Student: How does an antibody grip a surface that mixes prolines, a glycine and small nonpolar patches with charged side chains? The target is the N-terminal domain of a glutathione S-transferase from Coriobacteriales.

Target sequence: MANFDDLKLYVLPGCPFCAKVDAFLDEHDIQIEHLDVTQGTNGDDLVRIGGKRQCPCLLIDGKPMYESGDIIDYLAGRIGADAPKHEGGGACHFVPGGGHVCD

Starting antibody Fv: VH: EVQLVESGGGLIQPGGSLRLSCSASEFTFSKSWMTWVRQAPGKGLEWVSIIFNSGSTRYADSVKGRFSISRDDSRNTLYLQMNSLRAEDTAVYYCARASFSVSSRYGLDGLDIWGQGTMVTVSS VL: QSALTQPPSASGSPGQSVTISCTGTRSDVGLGDGVSWYQQHPGKAPKLIISEVSKRPSGVPARFSGSKSGNRASLTVSGLQTEDEADYYCSSYDFNGLRYVFGTGTKVTVL

The two are predicted to dock like this:
Amino acid sequence: MANFDDLKLYVLPGCPFCAKVDAFLDEHDIQIEHLDVTQGTNGDDLVRIGGKRQCPCLLIDGKPMYESGDIIDYLAGRIGADAPKHEGGGACHFVPGGGHVCD
Amino acid sequence: EVQLVESGGGLIQPGGSLRLSCSASEFTFSKSWMTWVRQAPGKGLEWVSIIFNSGSTRYADSVKGRFSISRDDSRNTLYLQMNSLRAEDTAVYYCARASFSVSSRYGLDGLDIWGQGTMVTVSS
Amino acid sequence: QSALTQPPSASGSPGQSVTISCTGTRSDVGLGDGVSWYQQHPGKAPKLIISEVSKRPSGVPARFSGSKSGNRASLTVSGLQTEDEADYYCSSYDFNGLRYVFGTGTKVTVL
């Protein structure tokens, strides 16, 4: 039984690049904690930990990894699967007032 | 076969409330974005609401504050609670699944599965 | 929230080509989120016929094709057949609104 307790994923709801990571997780039945950057202190915490107001971001034992493509490649390697072919990664950038820009 | 089946439509007076249901089968409902789209008689398609797999929601301005989208992942069912109904809410209501693929160039493939719709009529 | 702009109608004779435009903004049609197209026959639910600007789902005839330039997408139906008479809607995911936006719809008539 695979254990992913060292992993946490910062997400912006509705972000297509976060959805790409979630699609990979779904395909491989990977369960990891999601941290919604619009809730609580999660957005500010992500900036403190990773330095960017940007999603998706995977924490690996607290170390940040940005970019959906890199995150998917890491997860594929972690579970011993071939990385899916993808057209690269992307991100959404968010602001404290709730605005955002993707790409 | 992947299917979506709407129910709960009917005739209601202005100011009334109605809850629509959409039963999903043969896909992992809890990991899908789900939408409501409506079409007034003789008119075009109008997006109403979306619920993400995280549970977060968005609404069209015309229904914000009156409609509430929700999901019950244990029953593979999507809901639309419609309150303070108006004549202009008269429409066929469709539920639809947003399609995503890791291998897709954009990750978002549009609404790939639609139900056949349920009619809501708001009239005195 | 503004609908994507489509011509209200288009027509052609059997065997001809019909092209339908769909004009939006940078945050929807313009970004890489792509455009989808739906065909709707009377009394029926919409059916996805093009996704990601130009991809055809399995079972959709090759005479349906899509393209995009800037904030404008196009659906072309070549070799027009009588069963292609239907309403056509474009749609895009709006990255700023994090929501779907539909076009105003185009009725295609086969003469």
């Amino acid at each position: 039984m695979a254990n992913f307790d060292d992993l946490k994923l910062y997400v912006l709801p509705g972000c297509p690049f976060c959805a790409k990571v979630d699609a990979f997780l779904d395909e491989h039945d990977i369960q990891i904690e999601h941290l919604d950057v619009t809730q609580g202190t999660n957005g500010d915490d992500l900036v403190r930990i990773g330095g960017k107001r940007q999603c998706p971001c995977l924490l690996i034992d607290g170390k940040p990894m940005y970019e959906s493509g890199d995150i998917i490649d890491y997860l594929a390697g972690r579970i011993g699967a071939d990385a899916p072919k993808h057209e690269g990664g992307g991100a959404c950038h968010f602001v404290p007032g709730g605005g955002h820009v993707c790409d | 076969e992947v299917q979506l089946v709407e129910s709960g439509g009917g005739l209601i007076q202005p100011g009334g409330s109605l809850r629509l249901s959409c039963s999903a089968s043969e896909f992992t409902f809890s990991k899908s974005w789900m939408t409501w789209v409506r079409q007034a008689p003789g008119k075009g398609l109008e997006w109403v609401s979306i619920i993400f797999n995280s549970g977060s929601t968005r609404y069209a301005d015309s229904v914000k504050g009156r409609f509430s989208i929700s999901r019950d992942d244990s029953r593979n069912t999507l809901y639309l609670q419609m309150n303070s109904l108006r004549a202009e809410d008269t429409a066929v209501y469709y539920c639809a699944r947003a399609s995503f693929s890791v291998s897709s160039r954009y990750g978002l493939d549009g609404l790939d599965i639609w139900g056949q719709g349920t009619m809501v009529t708001v009239s005195s | 929230q503004s609908a994507l702009t489509q011509p209200p109608s288009a027509s052609g004779s059997p065997g001809q080509s019909v092209t339908i435009s769909c004009t939006g903004t940078r945050s929807d049609v313009g970004l890489g989120d792509g455009v989808s197209w739906y065909q709707q026959h009377p009394g029926k639910a919409p059916k996805l016929i093009i996704s990601e600007v130009s991809k055809r789902p399995s079972g959709v005839p090759a005479r349906f094709s899509g393209s995009k330039s800037g904030n404008r997408a196009s659906l072309t139906v070549s070799g027009l057949q009588t069963e292609d008479e239907a309403d056509y809607y474009c749609s895009s995911y709006d990255f700023n609104g994090l929501r779907y936006v539909f076009g105003t719809g185009t009725k295609v008539t086969v003469l």

Tutor: It has to cover the nonpolar parts while accommodating the charges and exposed backbone. The site spans the target's Pro13–Cys15 loop, the helix from Pro16 to Asp26, Pro84 and the tail from His100 to Asp103. Numbering is sequential along each chain, and each mutant is compared with the incumbent, the best design so far. All structures and verdicts here come from computation, with no measured affinity behind them.

Student: What happens with tryptophan in place of heavy-chain Phe100 and leucine in place of heavy-chain Val102, both in CDR-H3?

Tutor: The modelled interface holds about level, so the incumbent stays. The aromatic contact shifts from the target's Ala19 to Ala23. Leucine keeps valine's contacts with target Ala23, Phe24 and Pro84, and adds packing and a backbone hydrogen bond to Lys20. Those extra contacts bring no net benefit.

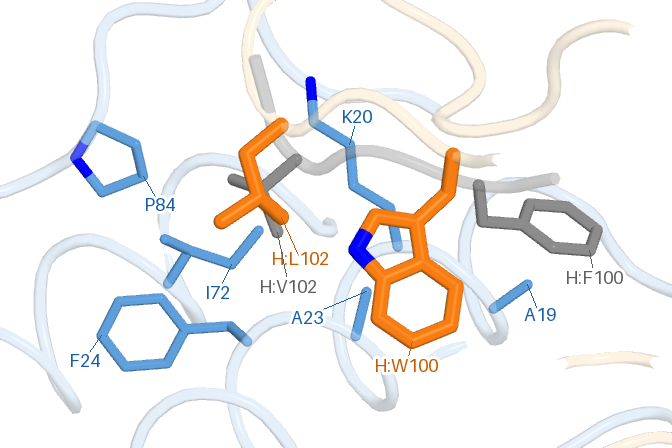
Heavy-chain tryptophan 100 and leucine 102 near target Ala19, Lys20, Ala23, Phe24 and Pro84, with old side chains gray, new ones orange and target residues blue. Each close-up shows one of several predicted models, with close polar atoms joined by dashes; a bond that most other predictions lack is treated as absent in the text.

Student: And serine in place of light-chain Tyr93, in CDR-L3?

Tutor: The modelled interface deteriorates sharply. Tyrosine hydrogen-bonds to the backbone of target Gly14, whereas the mutant cannot be placed with confidence. Serine also has a hydroxyl, but probably lacks the reach.

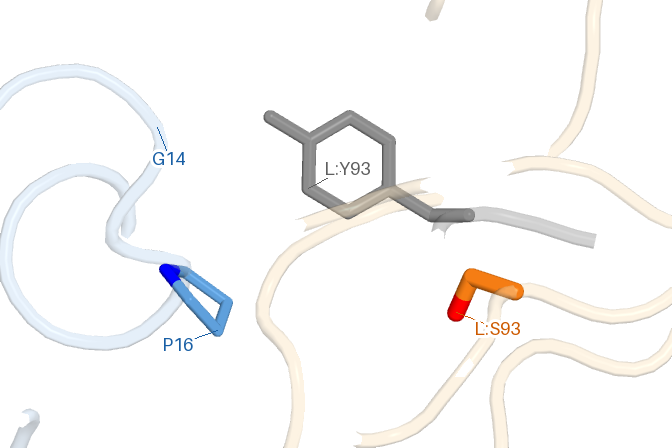
Serine in place of light-chain Tyr93, beside target Gly14 and Pro16.

Student: What about leucine in place of heavy-chain Arg58, in CDR-H2?

Tutor: The modelled interface deteriorates. Arginine only grazes target Pro13, yet without it the pose becomes uncertain. So slight a contact does not explain the loss.

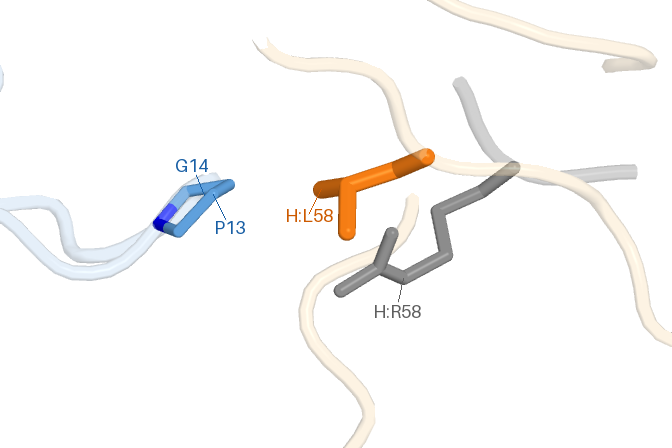
Leucine in place of heavy-chain Arg58, near target Pro13 and Gly14.

Student: In the same loop, what does glycine in place of heavy-chain Ser54 do?

Tutor: It improves the modelled interface and gives a new incumbent. Serine merely brushes target Pro13, and glycine makes no consistent contact. Elsewhere, the backbone of heavy-chain Arg105 gains a hydrogen bond to target Lys20. Glycine's backbone freedom may let the antibody settle differently.

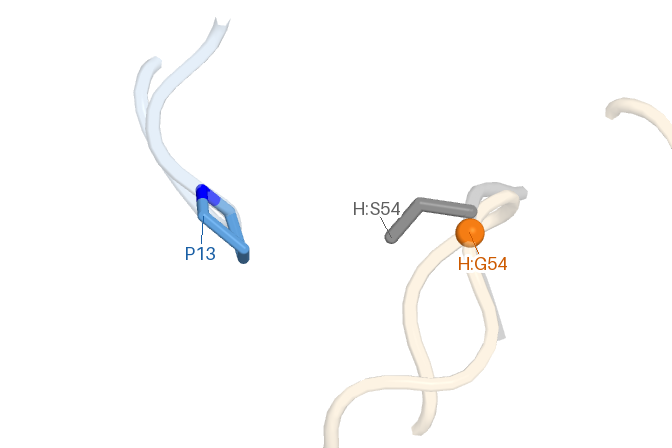
Glycine in place of heavy-chain Ser54, near target Pro13.

Student: How does methionine in place of heavy-chain Lys31, in CDR-H1, fare?

Tutor: The modelled interface improves, and methionine is carried forward. In the incumbent, lysine lies against target Asp26 and forms a salt bridge with it. Methionine rests against both Asp22 and Asp26, while heavy-chain Thr28 gains a hydrogen bond to Asp26. An exposed salt bridge competes with water, so broader packing plus a neighbouring polar partner may be worth more.

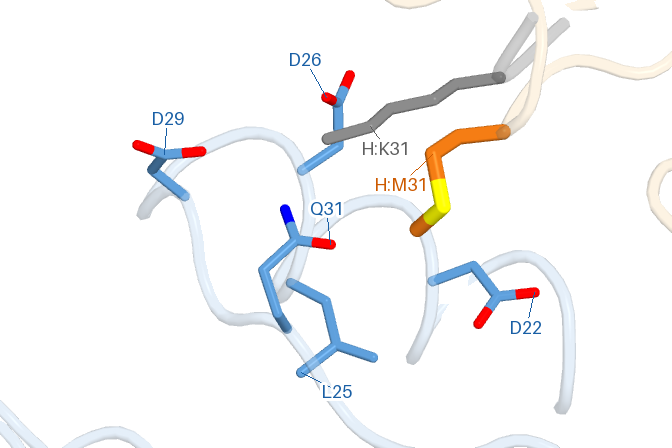
Methionine in place of heavy-chain Lys31, with target Asp22, Leu25, Asp26 and Asp29.

Student: Suppose CDR-H3 has asparagine in place of heavy-chain Phe100 and glutamate in place of heavy-chain Leu108.

Tutor: Then the modelled interface deteriorates badly. Phenylalanine covers target Ala19 and leucine covers Pro16, but the mutant has no reliable pose. Polar groups probably suit these nonpolar surfaces poorly, though the two effects cannot be separated.

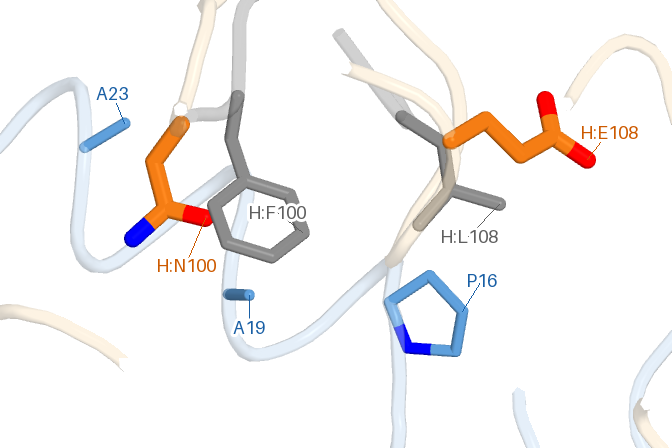
Heavy-chain asparagine 100 and glutamate 108, laid onto the earlier design's pose near target Pro16, Ala19 and Ala23.

Student: What about leucine in place of both heavy-chain Asn53, in CDR-H2, and heavy-chain Tyr106, in CDR-H3?

Tutor: This pair makes the modelled interface deteriorate. Position 53 trades a hydrogen bond to target Asp22 for simple packing. Position 106 keeps target Phe17 but loses its contact with Asp103, including a hydrogen bond to that residue's backbone. Leucine's side chain cannot hydrogen-bond, and either loss could be responsible.

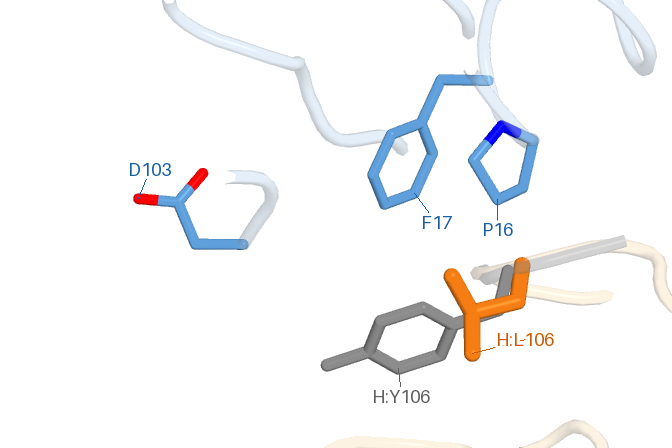
Leucine in place of heavy-chain Tyr106, with target Pro16, Phe17 and Asp103.

Student: And glutamine in place of heavy-chain Gly107, in CDR-H3, with histidine in place of light-chain Asn96, in CDR-L3?

Tutor: The modelled interface deteriorates greatly. Glycine skims target Lys20, while glutamine finds no lasting partner. Histidine makes a backbone hydrogen bond to target His100, which asparagine only grazes in this incumbent. These contacts do not account for the drop, and neither mutation can be singled out.

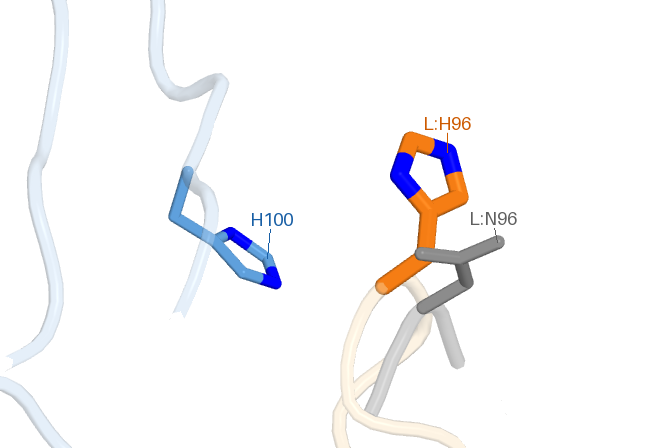
Histidine in place of light-chain Asn96, beside target His100.

Student: Back in CDR-H1, what comes of aspartate in place of heavy-chain Met31?

Tutor: A steep deterioration of the modelled interface. Methionine lies against target Asp22 and Asp26, and with aspartate no dependable pose emerges. Repulsion between carboxylates is the likely cause, which fits both lysine and methionine doing better here.

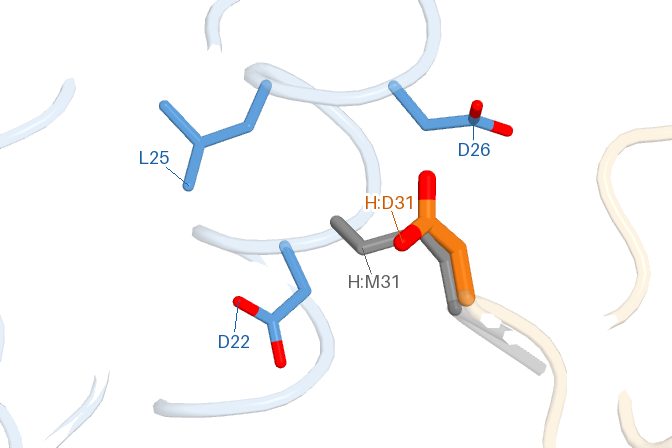
Aspartate in place of heavy-chain Met31, laid onto the earlier design's pose near target Asp22, Leu25 and Asp26.

Student: What about phenylalanine in place of heavy-chain Leu108, in CDR-H3, with alanine in place of light-chain Leu98, in CDR-L3?

Tutor: Together they improve the modelled interface, and both join the incumbent. Position 108 gives up target Pro16 and has no stable contact, while alanine only brushes the target's Gly14 and His100, which leucine packs against.

The gains lie elsewhere. Heavy-chain Phe100 and Tyr106 now cover Pro16, and light-chain Asn96 hydrogen-bonds to the backbone of target Cys102. Meanwhile light-chain Tyr93 loses Pro16, and heavy-chain Val102 loses target Ala23 and Ile72. The loops seem to repack favorably, but neither mutation can take the credit alone.

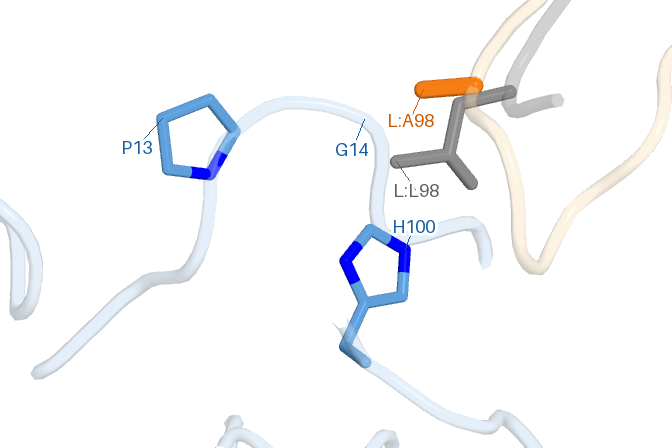
Alanine in place of light-chain Leu98, near target Pro13, Gly14 and His100.

Student: How does leucine in place of light-chain Asn96 compare?

Tutor: The modelled interface deteriorates by a wide margin. Asparagine bonds through its own backbone to target His100 and also bonds to the backbone of Cys102. Leucine makes neither bond and only skims His100 and Val101. Heavy-chain Tyr106 also loses its bond to target Asp103, although heavy-chain Val102 regains Ile72. The hold on the tail appears to loosen.

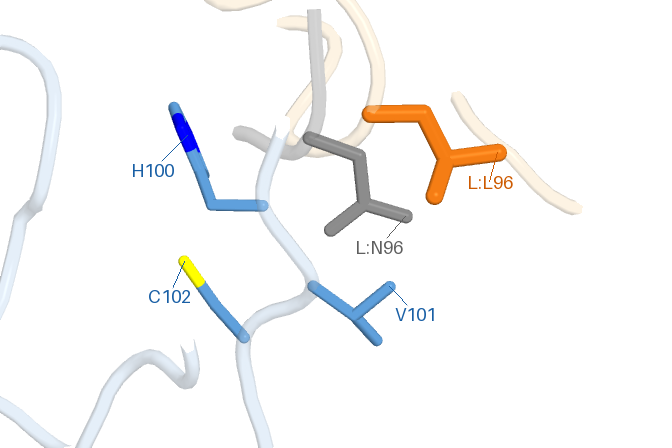
Leucine in place of light-chain Asn96, with target His100, Val101 and Cys102.

Student: And in CDR-H2, serine in place of heavy-chain Asn53 with alanine in place of heavy-chain Ser56?

Tutor: Here the modelled interface deteriorates markedly. The shorter serine hardly reaches target Asp22, so asparagine's hydrogen bond is gone. Alanine keeps position 56 against target Pro13, but heavy-chain Tyr106 slips off Pro16. The missing bond is a plausible cause, although position 53 is not changed alone.

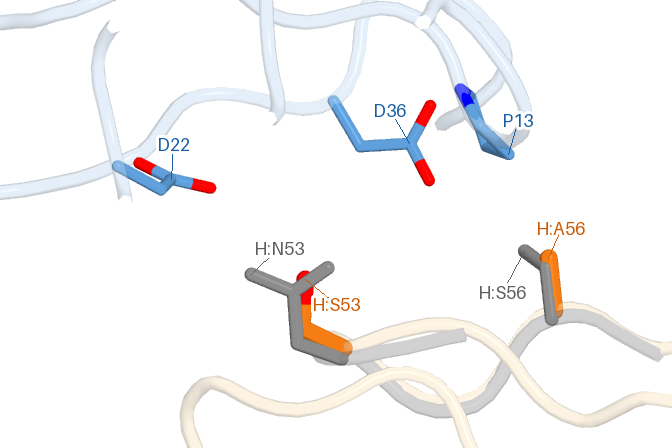
Heavy-chain serine 53 and alanine 56, with target Pro13, Asp22 and Asp36.

Student: What does phenylalanine in place of heavy-chain Trp33, in CDR-H1, do?

Tutor: The modelled interface deteriorates severely. Tryptophan spans the target's Gly14, Cys15 and Ala19, whereas the mutant's placement is uncertain. Such small residues leave a surface that a broad double ring can cover, and a single ring is probably too little.

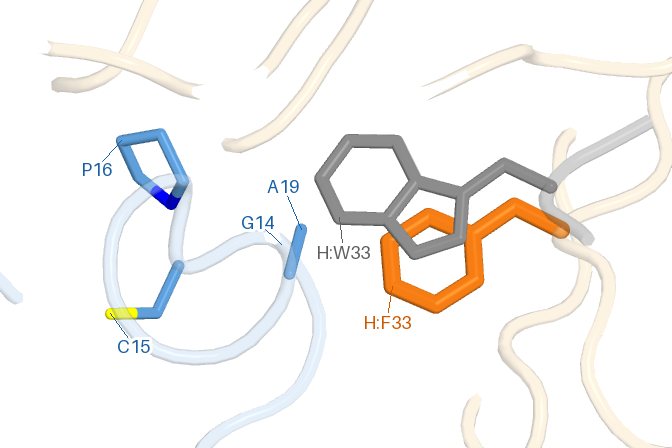
Phenylalanine in place of heavy-chain Trp33, near target Gly14, Cys15, Pro16 and Ala19.

Student: What about isoleucine in place of light-chain Asn96?

Tutor: It brings a large deterioration of the modelled interface. Both hydrogen bonds, to target His100 and Cys102, disappear, leaving a glancing contact with His100. Heavy-chain Val102 regains target Ile72 without making up for it. Taken with the leucine result, this suggests that the tail's backbone needs a compact polar partner.

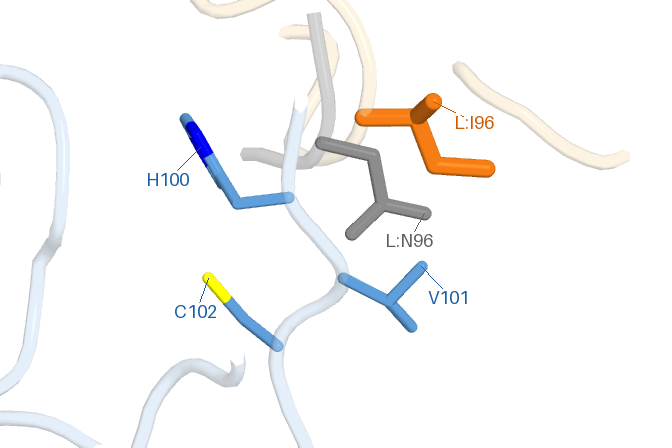
Isoleucine in place of light-chain Asn96, with target His100, Val101 and Cys102.

Student: And threonine in place of heavy-chain Ser101, in CDR-H3?

Tutor: With threonine, the modelled interface deteriorates. Serine lightly touches target Lys20 and Ala23, and threonine brushes only Lys20. Heavy-chain Val102 regains target Ala23 and Ile72, while heavy-chain Tyr106 loses Pro16. The added methyl may nudge the loop out of position.

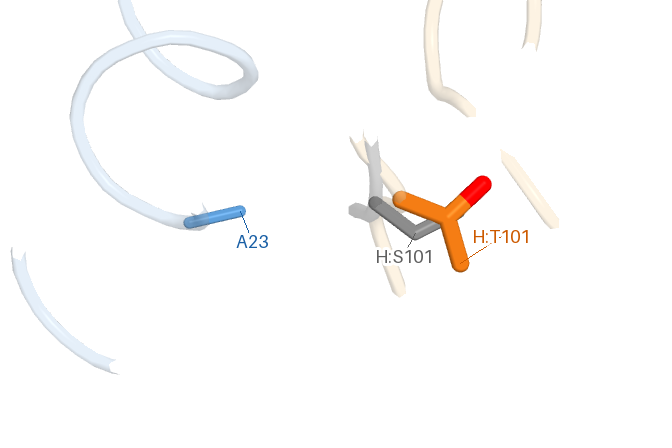
Threonine in place of heavy-chain Ser101, near target Ala23.

Student: What happens with lysine in place of heavy-chain Ser101?

Tutor: The modelled interface deteriorates, and the incumbent stands. Lysine also loses the light contact with target Ala23 and just grazes Lys20, while heavy-chain Val102 again picks up Ala23 and Ile72. Charge cannot explain threonine's result, so bulk is the likelier shared cause, though the contacts leave this open.

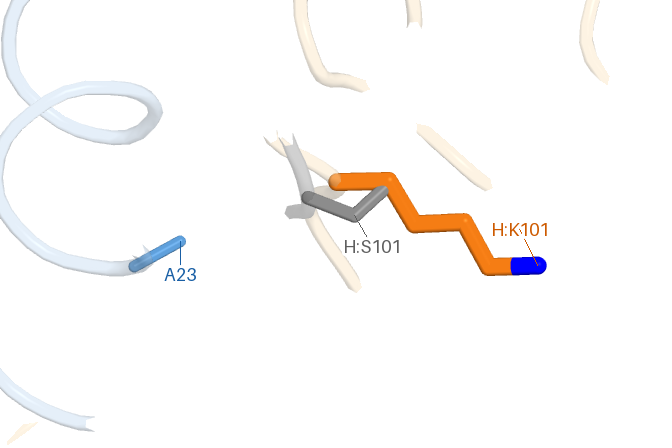
Lysine in place of heavy-chain Ser101, near target Ala23.

Student: Which design comes out best overall?

Tutor: The one with heavy-chain Met31, Gly54 and Phe108 and light-chain Ala98. Its modelled interface is confidently placed and improves greatly on the starting one.

Its sequence: VH: EVQLVESGGGLIQPGGSLRLSCSASEFTFSMSWMTWVRQAPGKGLEWVSIIFNGGSTRYADSVKGRFSISRDDSRNTLYLQMNSLRAEDTAVYYCARASFSVSSRYGFDGLDIWGQGTMVTVSS VL: QSALTQPPSASGSPGQSVTISCTGTRSDVGLGDGVSWYQQHPGKAPKLIISEVSKRPSGVPARFSGSKSGNRASLTVSGLQTEDEADYYCSSYDFNGARYVFGTGTKVTVL

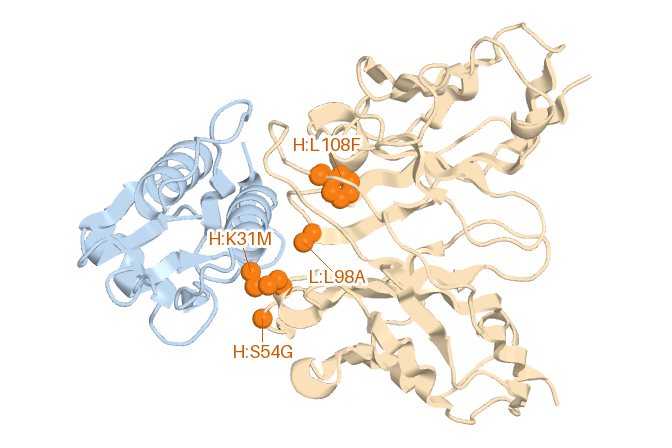
The final complex, with the target pale blue, the binder pale orange and side chains that differ from the start as orange spheres.

Student: So what does this target want from a binder?

Tutor: The predictions favor aromatic cover over its loop and the start of its helix. Heavy-chain Trp33 lies over Gly14, Cys15 and Ala19, Phe52 over Pro13 and Gly14, and Phe100 and Tyr106 over Pro16. Light-chain Phe95 covers Pro16 and Cys102, and heavy-chain Val102 supplies nonpolar contact with Phe24 and Pro84.

They also favor hydrogen bonds to the target's backbone, from light-chain Tyr93 to Gly14, light-chain Asn96 to Cys102 and heavy-chain Tyr106 to Asp103. At the target's acidic Asp22 and Asp26, neutral partners do well: heavy-chain Met31 for packing, with Thr28 and Asn53 for hydrogen bonds. Small residues suit heavy-chain positions 54 and 101, and heavy-chain Arg58 is worth keeping despite its slight contact.

The predictions disfavor a negative charge at heavy-chain 31, polar replacements at heavy-chain 100 and 108 together, smaller side chains at heavy-chain 33 or light-chain 93, and branched nonpolar ones at light-chain 96.